How can a small helical protein hold a surface where greasy side chains lie among charged ones? Burying the former is generally favorable, but covering the latter takes away their water and calls for polar partners. The target here, a DUF7253 domain-containing protein, poses this problem across a patch of strands and loops.

Target sequence: MAKFWGKFGFVETAETVPGVWTDVETERDYTGDLLRNSARWEAEDKTNGDIVVNNHISVVMDDWISDPEHLSALRWVKFGNAHTKWAVTSVTMDWPRVTINLGGEYKR

The starting design is a 63-residue minibinder: SLEQRIADLKEEIQKLRNDLEEVEAEARAAGDDEDLLSPAQTIRDQISNLESFLAEFEAELAS

Backbone model:
Amino acid sequence: MAKFWGKFGFVETAETVPGVWTDVETERDYTGDLLRNSARWEAEDKTNGDIVVNNHISVVMDDWISDPEHLSALRWVKFGNAHTKWAVTSVTMDWPRVTINLGGEYKR
Amino acid sequence: SLEQRIADLKEEIQKLRNDLEEVEAEARAAGDDEDLLSPAQTIRDQISNLESFLAEFEAELAS
């Protein structure tokens, strides 16, 4: 069983100055379990320049992601100290854990 | 049920404490490698958050 450690990226719209609303990024560290799909290991997008990661990550809830607004703002995952952002495709609540499904590289 | 949520929290906290011991032992063996210290701090924070949830549920059960 592989362990996950990395960062979750959240994007929320906030009023940064009076009358101006911008997207604010927040990153927080999480650990958990990496649930590999070993049946999906080749031929996803070999020539299109898109790389797809079909991983499921299970982390315990904390005070931040127990708030549905924060959880709905979750956009990417980084593994360890890597800089690559992997897009979050879905989130499932299995209290006291959250399962996060990843897809391709986050482009926004 | 409230009792089941409390039991689930206690189980998760124990798993996290076991993980923390392993990570801290690895960090000490590696001379307190910063790549291993960050996961340990993250686990400590997760335990603290679950203990807060546990305290809230136990207080609710007693009321």
């Amino acid at each position: 069983m592989a362990k996950f450690w990395g960062k979750f990226g959240f994007v929320e719209t906030a009023e940064t100055v009076p009358g101006v609303w911008t997207d604010v990024e927040t990153e927080r560290d999480y650990t958990g379990d990496l649930l590999r799909n070993s049946a999906r290991w080749e031929a996803e997008d070999k020539t299109n320049g898109d790389i797809v990661v079909n991983n499921h990550i299970s982390v315990v809830m904390d005070d931040w992601i127990s708030d549905p607004e924060h959880l709905s703002a979750l956009r990417w995952v980084k593994f360890g100290n890597a800089h690559t952002k992997w897009a979050v495709t879905s989130v499932t609540m299995d209290w006291p854990r959250v399962t996060i499904n990843l897809g391709g590289e986050y482009k926004r | 049920s409230l009792e089941q949520r409390i039991a689930d929290l206690k189980e998760e906290i124990q798993k996290l404490r076991n993980d923390l011991e392993e990570v801290e032992a690895e960090a000490r063996a590696a001379g307190d490698d910063e790549d291993l210290l960050s996961p340990a701090q993250t686990i400590r924070d997760q335990i603290s958050n679950l203990e807060s949830f546990l305290a809230e549920f136990e207080a609710e059960l007693a009321s």

Every structure and every change in binding described here comes from computation, not experiment. Each mutant of the binder is compared with the parent sequence, meaning the best design up to that point.

## Mutant 1

What does E12V/T42Y do? The mutant ranks worse and has no reliable pose. In helix 1, binder Glu12 lies against target Pro96 and forms a salt bridge with Arg97, which valine cannot do. In helix 2, binder Thr42 rests on target Asp29, Tyr30 and Thr31, where tyrosine may be too bulky. Either mutation could be responsible.

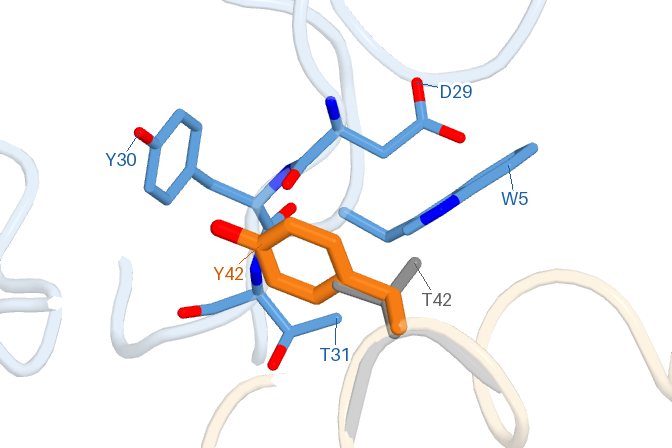
T42Y, overlaid on the parent's pose beside target Trp5, Asp29, Tyr30 and Thr31, with the old side chain gray, the new one orange and target residues blue. Throughout, dashed lines are the polar contacts of just the one model drawn; the text counts only contacts that most of the models share.

## Mutant 2

How does R5I/E12Y fare? Predicted binding is much weaker, with no dependable placement. In the parent, binder Arg5 lies on target Trp95, which the shorter, branched isoleucine may reach less easily. Tyrosine at 12 again removes the charge facing target Arg97, though the two effects cannot be separated.

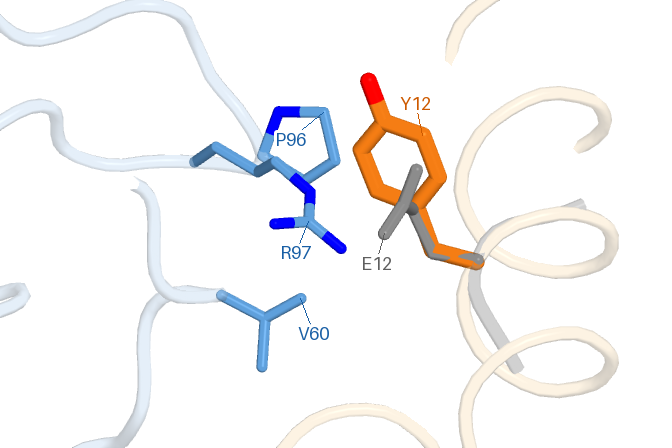
E12Y, overlaid on the parent's pose near target Val60, Pro96 and Arg97.

## Mutant 3

What happens with R5M alone? It is expected to be a weaker binder. Methionine is long and flexible but lacks the positive charge that can favor arginine against a ring such as target Trp95. With no trustworthy pose, the contacts cannot show whether that matters.

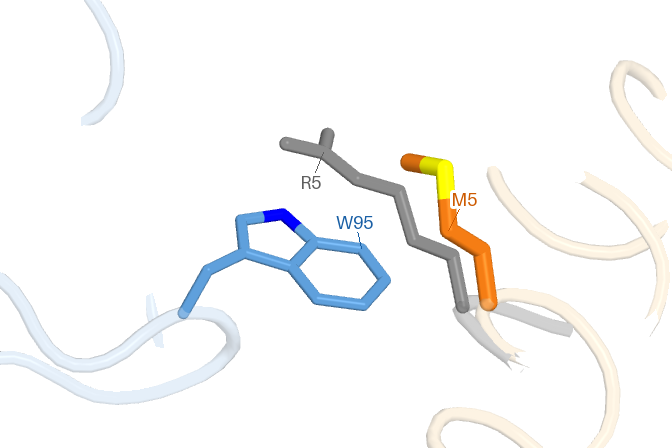
R5M beside target Trp95.

## Mutant 4

How does D8E/L50F compare? It ranks worse, and its position on the target is uncertain. Binder Asp8 only grazes target Trp95 and Pro96, while binder Leu50 sits against target Val60. A rigid ring may fit poorly there, but the longer acid at 8 could also contribute.

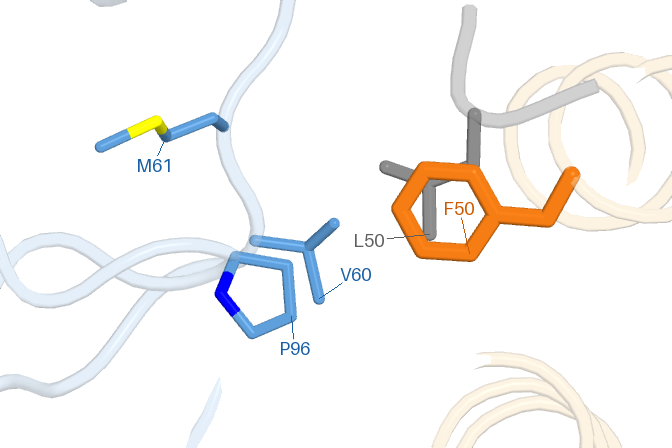
L50F near target Val60, Met61 and Pro96.

## Mutant 5

What does L50M do? The modelled interface improves. Binder Met50 keeps leucine's contact with target Val60, and binder Asn49 gains a hydrogen bond to the backbone of target Asp63. An unbranched side chain may let helix 2 settle more comfortably against this loop. L50M joins the parent sequence.

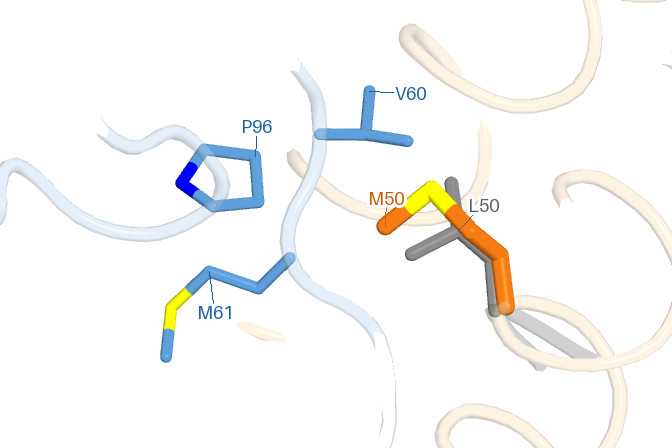
L50M near target Val60, Met61 and Pro96.

## Mutant 6

What follows from R5M/P39E? The mutant is predicted to bind better, and both mutations are carried forward. Binder Met5 lies on target Trp95 and binder Glu39 on target Trp5, as their predecessors do. Binder Asp35 now touches target Trp5 and hydrogen-bonds to Asn81, and binder Thr42 hydrogen-bonds to that same tryptophan. Binder Phe53 loses contact with target Met61.

Removing proline restores a backbone NH and may let the start of helix 2 adjust. Because R5M alone ranks worse, P39E is a tempting explanation, but that earlier test lacks Met50 and P39E is not isolated.

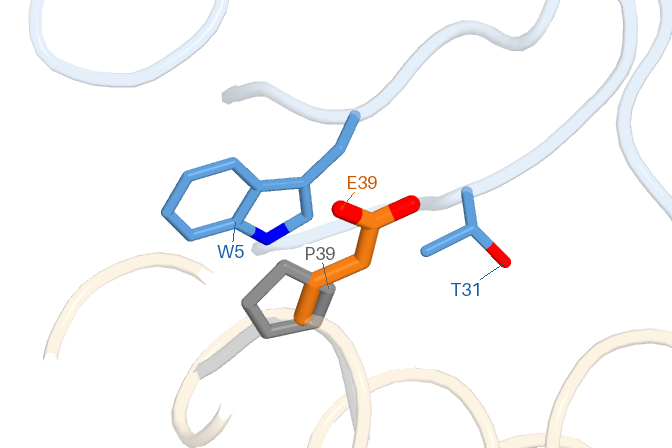
P39E near target Trp5 and Thr31.

## Mutant 7

What is the effect of E12Q/D19S? It ranks far worse and yields no convincing pose. In the parent, binder Glu12 touches target Val60, Pro96 and Arg97 and pairs with the arginine's charge, while binder Asp19 pairs with target Lys3. Both replacements are polar but neutral, suggesting that at least one of these salt bridges matters.

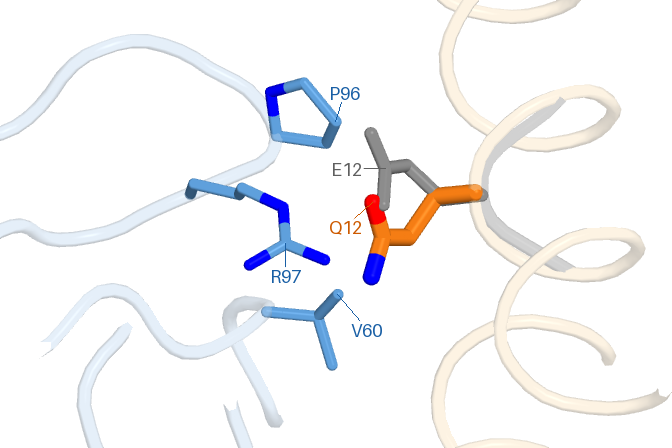
E12Q, overlaid on the parent's pose near target Val60, Pro96 and Arg97.

## Mutant 8

How does E12D/D35H perform? A much weaker binder is expected, with no settled pose. Aspartate keeps the charge at 12 but is a carbon shorter and may fall short of target Arg97. Histidine may also disturb the contacts binder Asp35 makes with target Trp5 and Asn81.

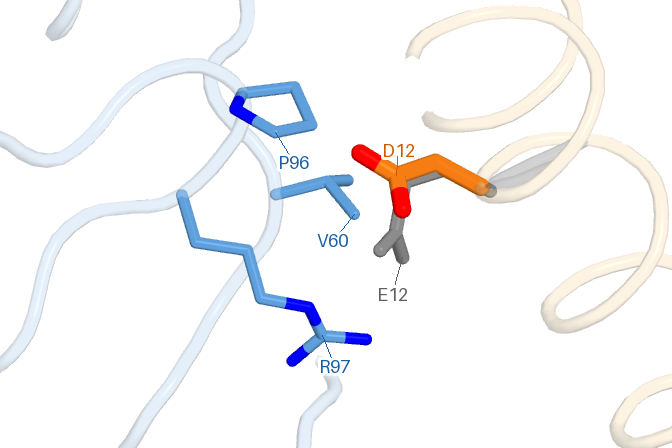
E12D, overlaid on the parent's pose near target Val60, Pro96 and Arg97.

## Mutant 9

What comes of L9Y/F53M? Predicted binding is stronger, and both mutations enter the parent sequence. Binder Tyr9 keeps leucine's contact with target Trp95, reaches Val60 and hydrogen-bonds to the backbone of Met61. Binder Met53 lies against target Asp62 and Asp63, as phenylalanine does.

Elsewhere, the backbone of binder Met5 hydrogen-bonds to target Trp95, and binder Gln46 meets target Tyr30. Binder Leu16 and Gln46 leave target Val60, and binder Glu12 keeps its salt bridge to target Arg97 without pressing against it. Tyrosine suits a spot offering both nonpolar surface and a backbone partner, although the gain belongs to the pair of mutations.

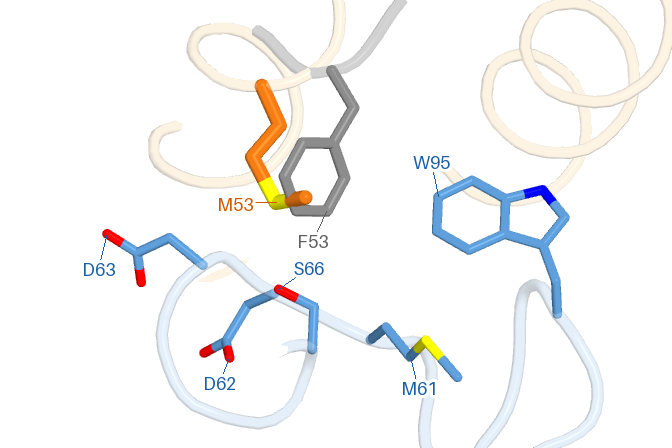
F53M near target Met61, Asp62, Asp63, Ser66 and Trp95.

## Mutant 10

Where does L16K/F57L rank? It falls far below the parent, and no pose is reliable. Binder Leu16 now only brushes target Thr31, while binder Phe57 lies against target Trp95. Leucine at 57 may give up useful aromatic packing, and lysine at 16 may weaken the binder's own helix packing.

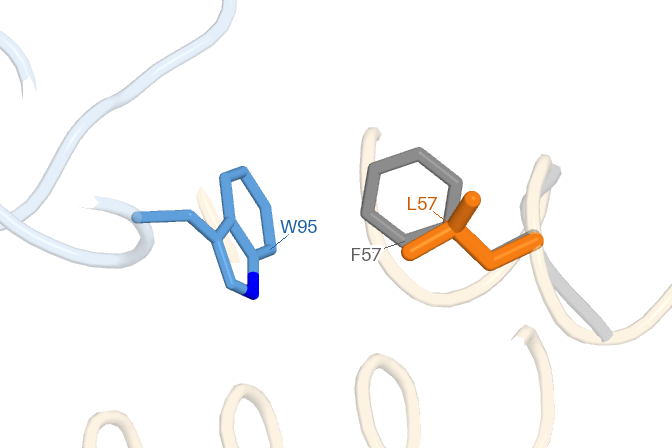
F57L, overlaid on the parent's pose beside target Trp95.

## Mutant 11

What does D19E/M53L do? The modelled interface deteriorates sharply, leaving the pose uncertain. Glutamate lengthens the acid that pairs with target Lys3, while leucine puts a branched side chain against target Asp62 and Asp63. Both mutations are conservative, so geometry is the likelier problem.

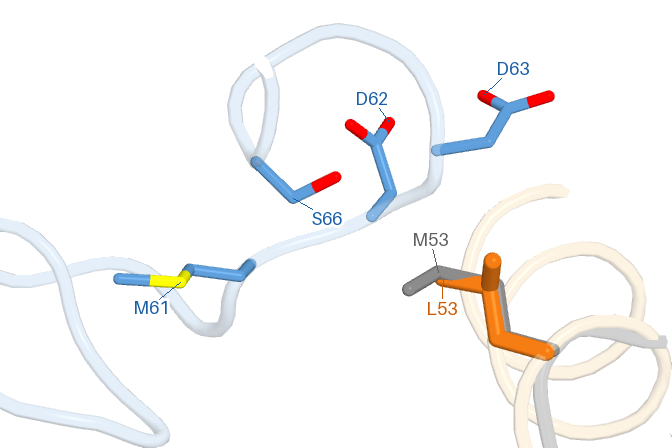
M53L, overlaid on the parent's pose near target Met61, Asp62, Asp63 and Ser66.

## Mutant 12

How does D19E/S38G fare? It is predicted to bind far worse, again without a credible pose. Besides the altered reach toward target Lys3, glycine removes the side chain that binder Ser38 rests on target Trp5 and tends to loosen a helix. Neither effect is isolated.

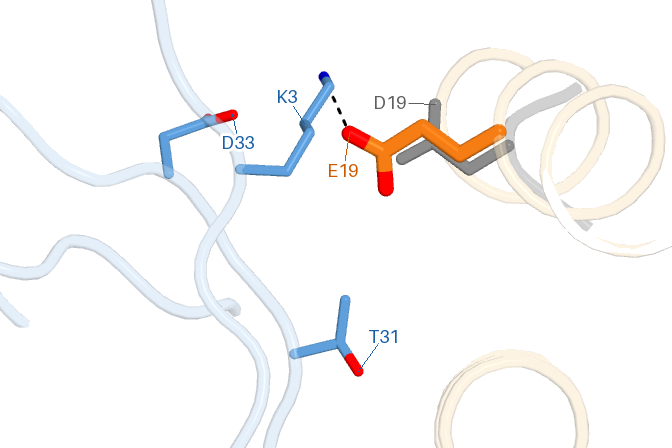
D19E near target Lys3, Thr31 and Asp33.

## Mutant 13

What is the result of N49D/M53L? The mutant ranks worse. Binder Asn49 hydrogen-bonds to the backbone and side chain of target Asp63. Aspartate loses these bonds and gains a salt bridge with target Arg28, but sits close to the like charge of target Asp62. Binder Leu53 only skims target Asp62, Asp63 and Ser66. The new ion pair apparently cannot offset repulsion and looser packing.

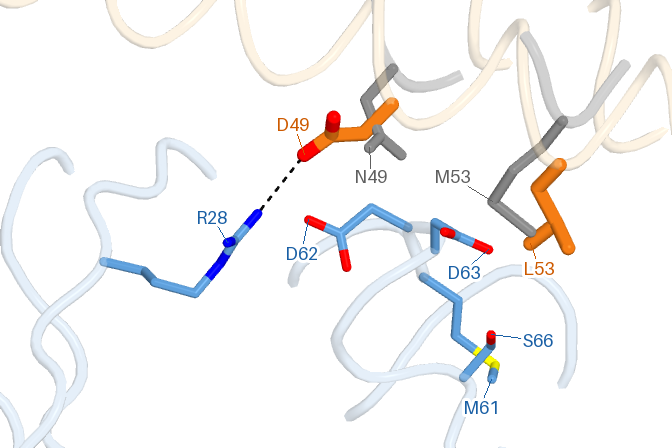
N49D/M53L near target Arg28, Met61, Asp62, Asp63 and Ser66.

## Mutant 14

What happens with E12Q/D19E? Predicted binding is weaker, and the binder adopts a different pose. Binder Gln12 lies on target Asn81 and Ala82, having left Val60, Pro96 and Arg97, while binder Glu19 finds no steady partner. Both original salt bridges disappear, suggesting that they help set the binder's orientation.

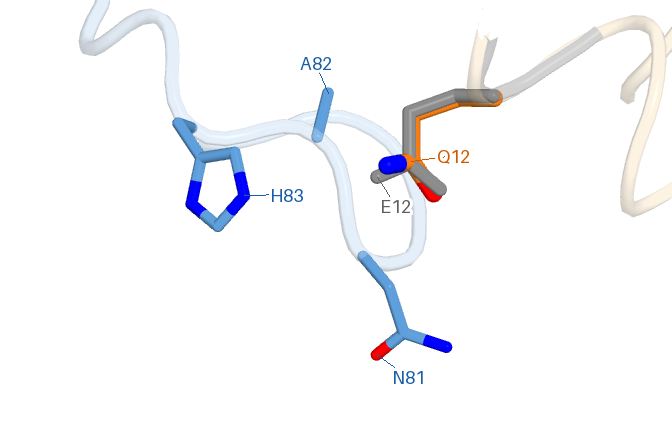
E12Q near target Asn81, Ala82 and His83, with the parent binder overlaid on the new pose.

## Mutant 15

How does D35M/E39V compare? It ranks about level with the parent, which is retained. Binder Met35 and Val39 both touch target Trp5, as the acids do, but the hydrogen bond to target Asn81 is gone. Either that bond contributes little or nonpolar packing compensates for it. Neither acid appears essential.

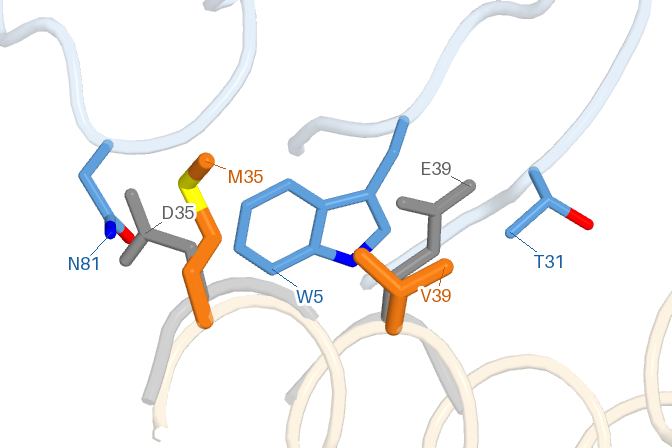
D35M/E39V near target Trp5, Thr31 and Asn81.

## Mutant 16

What does D19E/D35S do? It is expected to be a far weaker binder, and its pose is unresolved. Serine may cover target Trp5 less well than binder Asp35 does. Suspicion also falls on the longer acid facing target Lys3, since every mutant carrying D19E ranks worse, though always alongside another mutation.

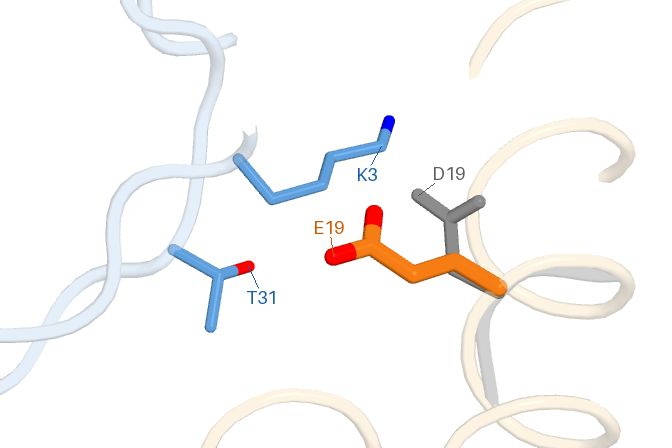
D19E, overlaid on the parent's pose near target Lys3 and Thr31.

## Mutant 17

What is the effect of Y9F? The modelled interface deteriorates greatly. Binder Phe9 still lies on target Trp95 and now touches Pro96, but loses the contact with Val60 and the hydrogen bond to the Met61 backbone. Only a hydroxyl has been removed, so that group probably anchors the ring in place.

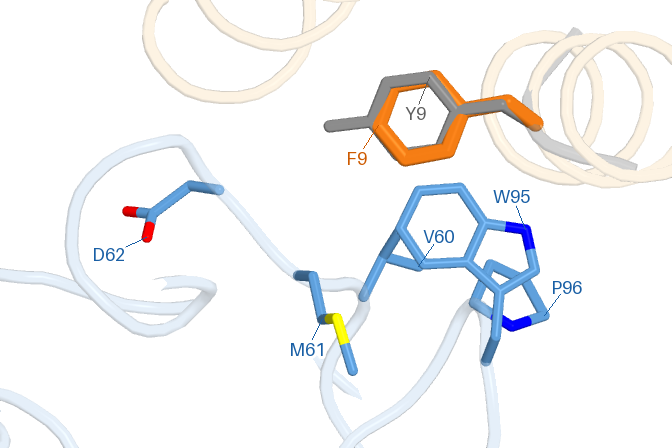
Y9F near target Val60, Met61, Asp62, Trp95 and Pro96.

## What the predictions favor

The best design is mutant 9, which carries R5M/L9Y/P39E/L50M/F53M. It ranks far better than the start, and its interface is predicted with confidence.

Final sequence: SLEQMIADYKEEIQKLRNDLEEVEAEARAAGDDEDLLSEAQTIRDQISNMESMLAEFEAELAS

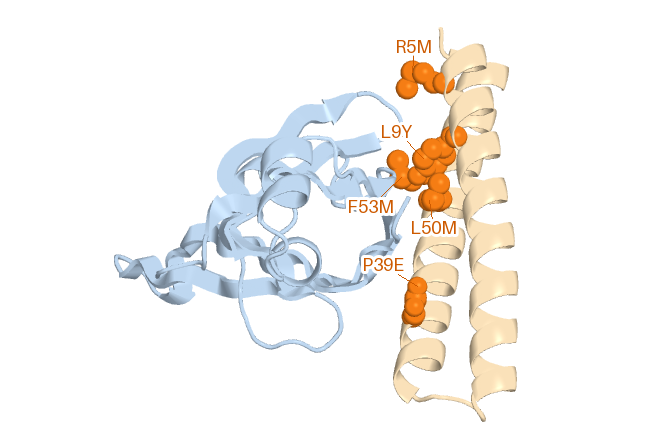
The final complex, with the target pale blue, the binder pale orange and side chains that differ from the start as orange spheres.

On helix 1, the predictions favor tyrosine at 9, with its ring on target Val60 and Trp95 and its hydroxyl at the Met61 backbone. Binder Met5 and, from helix 2, Phe57 also cover Trp95. Binder Glu12 and Asp19 supply acids for target Arg97 and Lys3. Their length seems to matter along with their charge, although all the evidence comes from paired mutations.

On helix 2, flexible methionine is favored at 50, against target Val60, and is retained at 53, against target Asp62 and Asp63. Neutral binder Asn49 hydrogen-bonds to this acidic loop, while binder Thr42 and Gln46 provide polar contacts with target Trp5 and Thr31, respectively. Binder positions 35 and 39 accept acidic or nonpolar side chains together against target Trp5.

The clearest thing to avoid is removing the hydroxyl of binder Tyr9. More tentatively, the predictions disfavor altering the acids at 12 and 19, placing rings at 42 or 50, putting negative charge at 49, and using glycine at 38 or leucine at 53 or 57.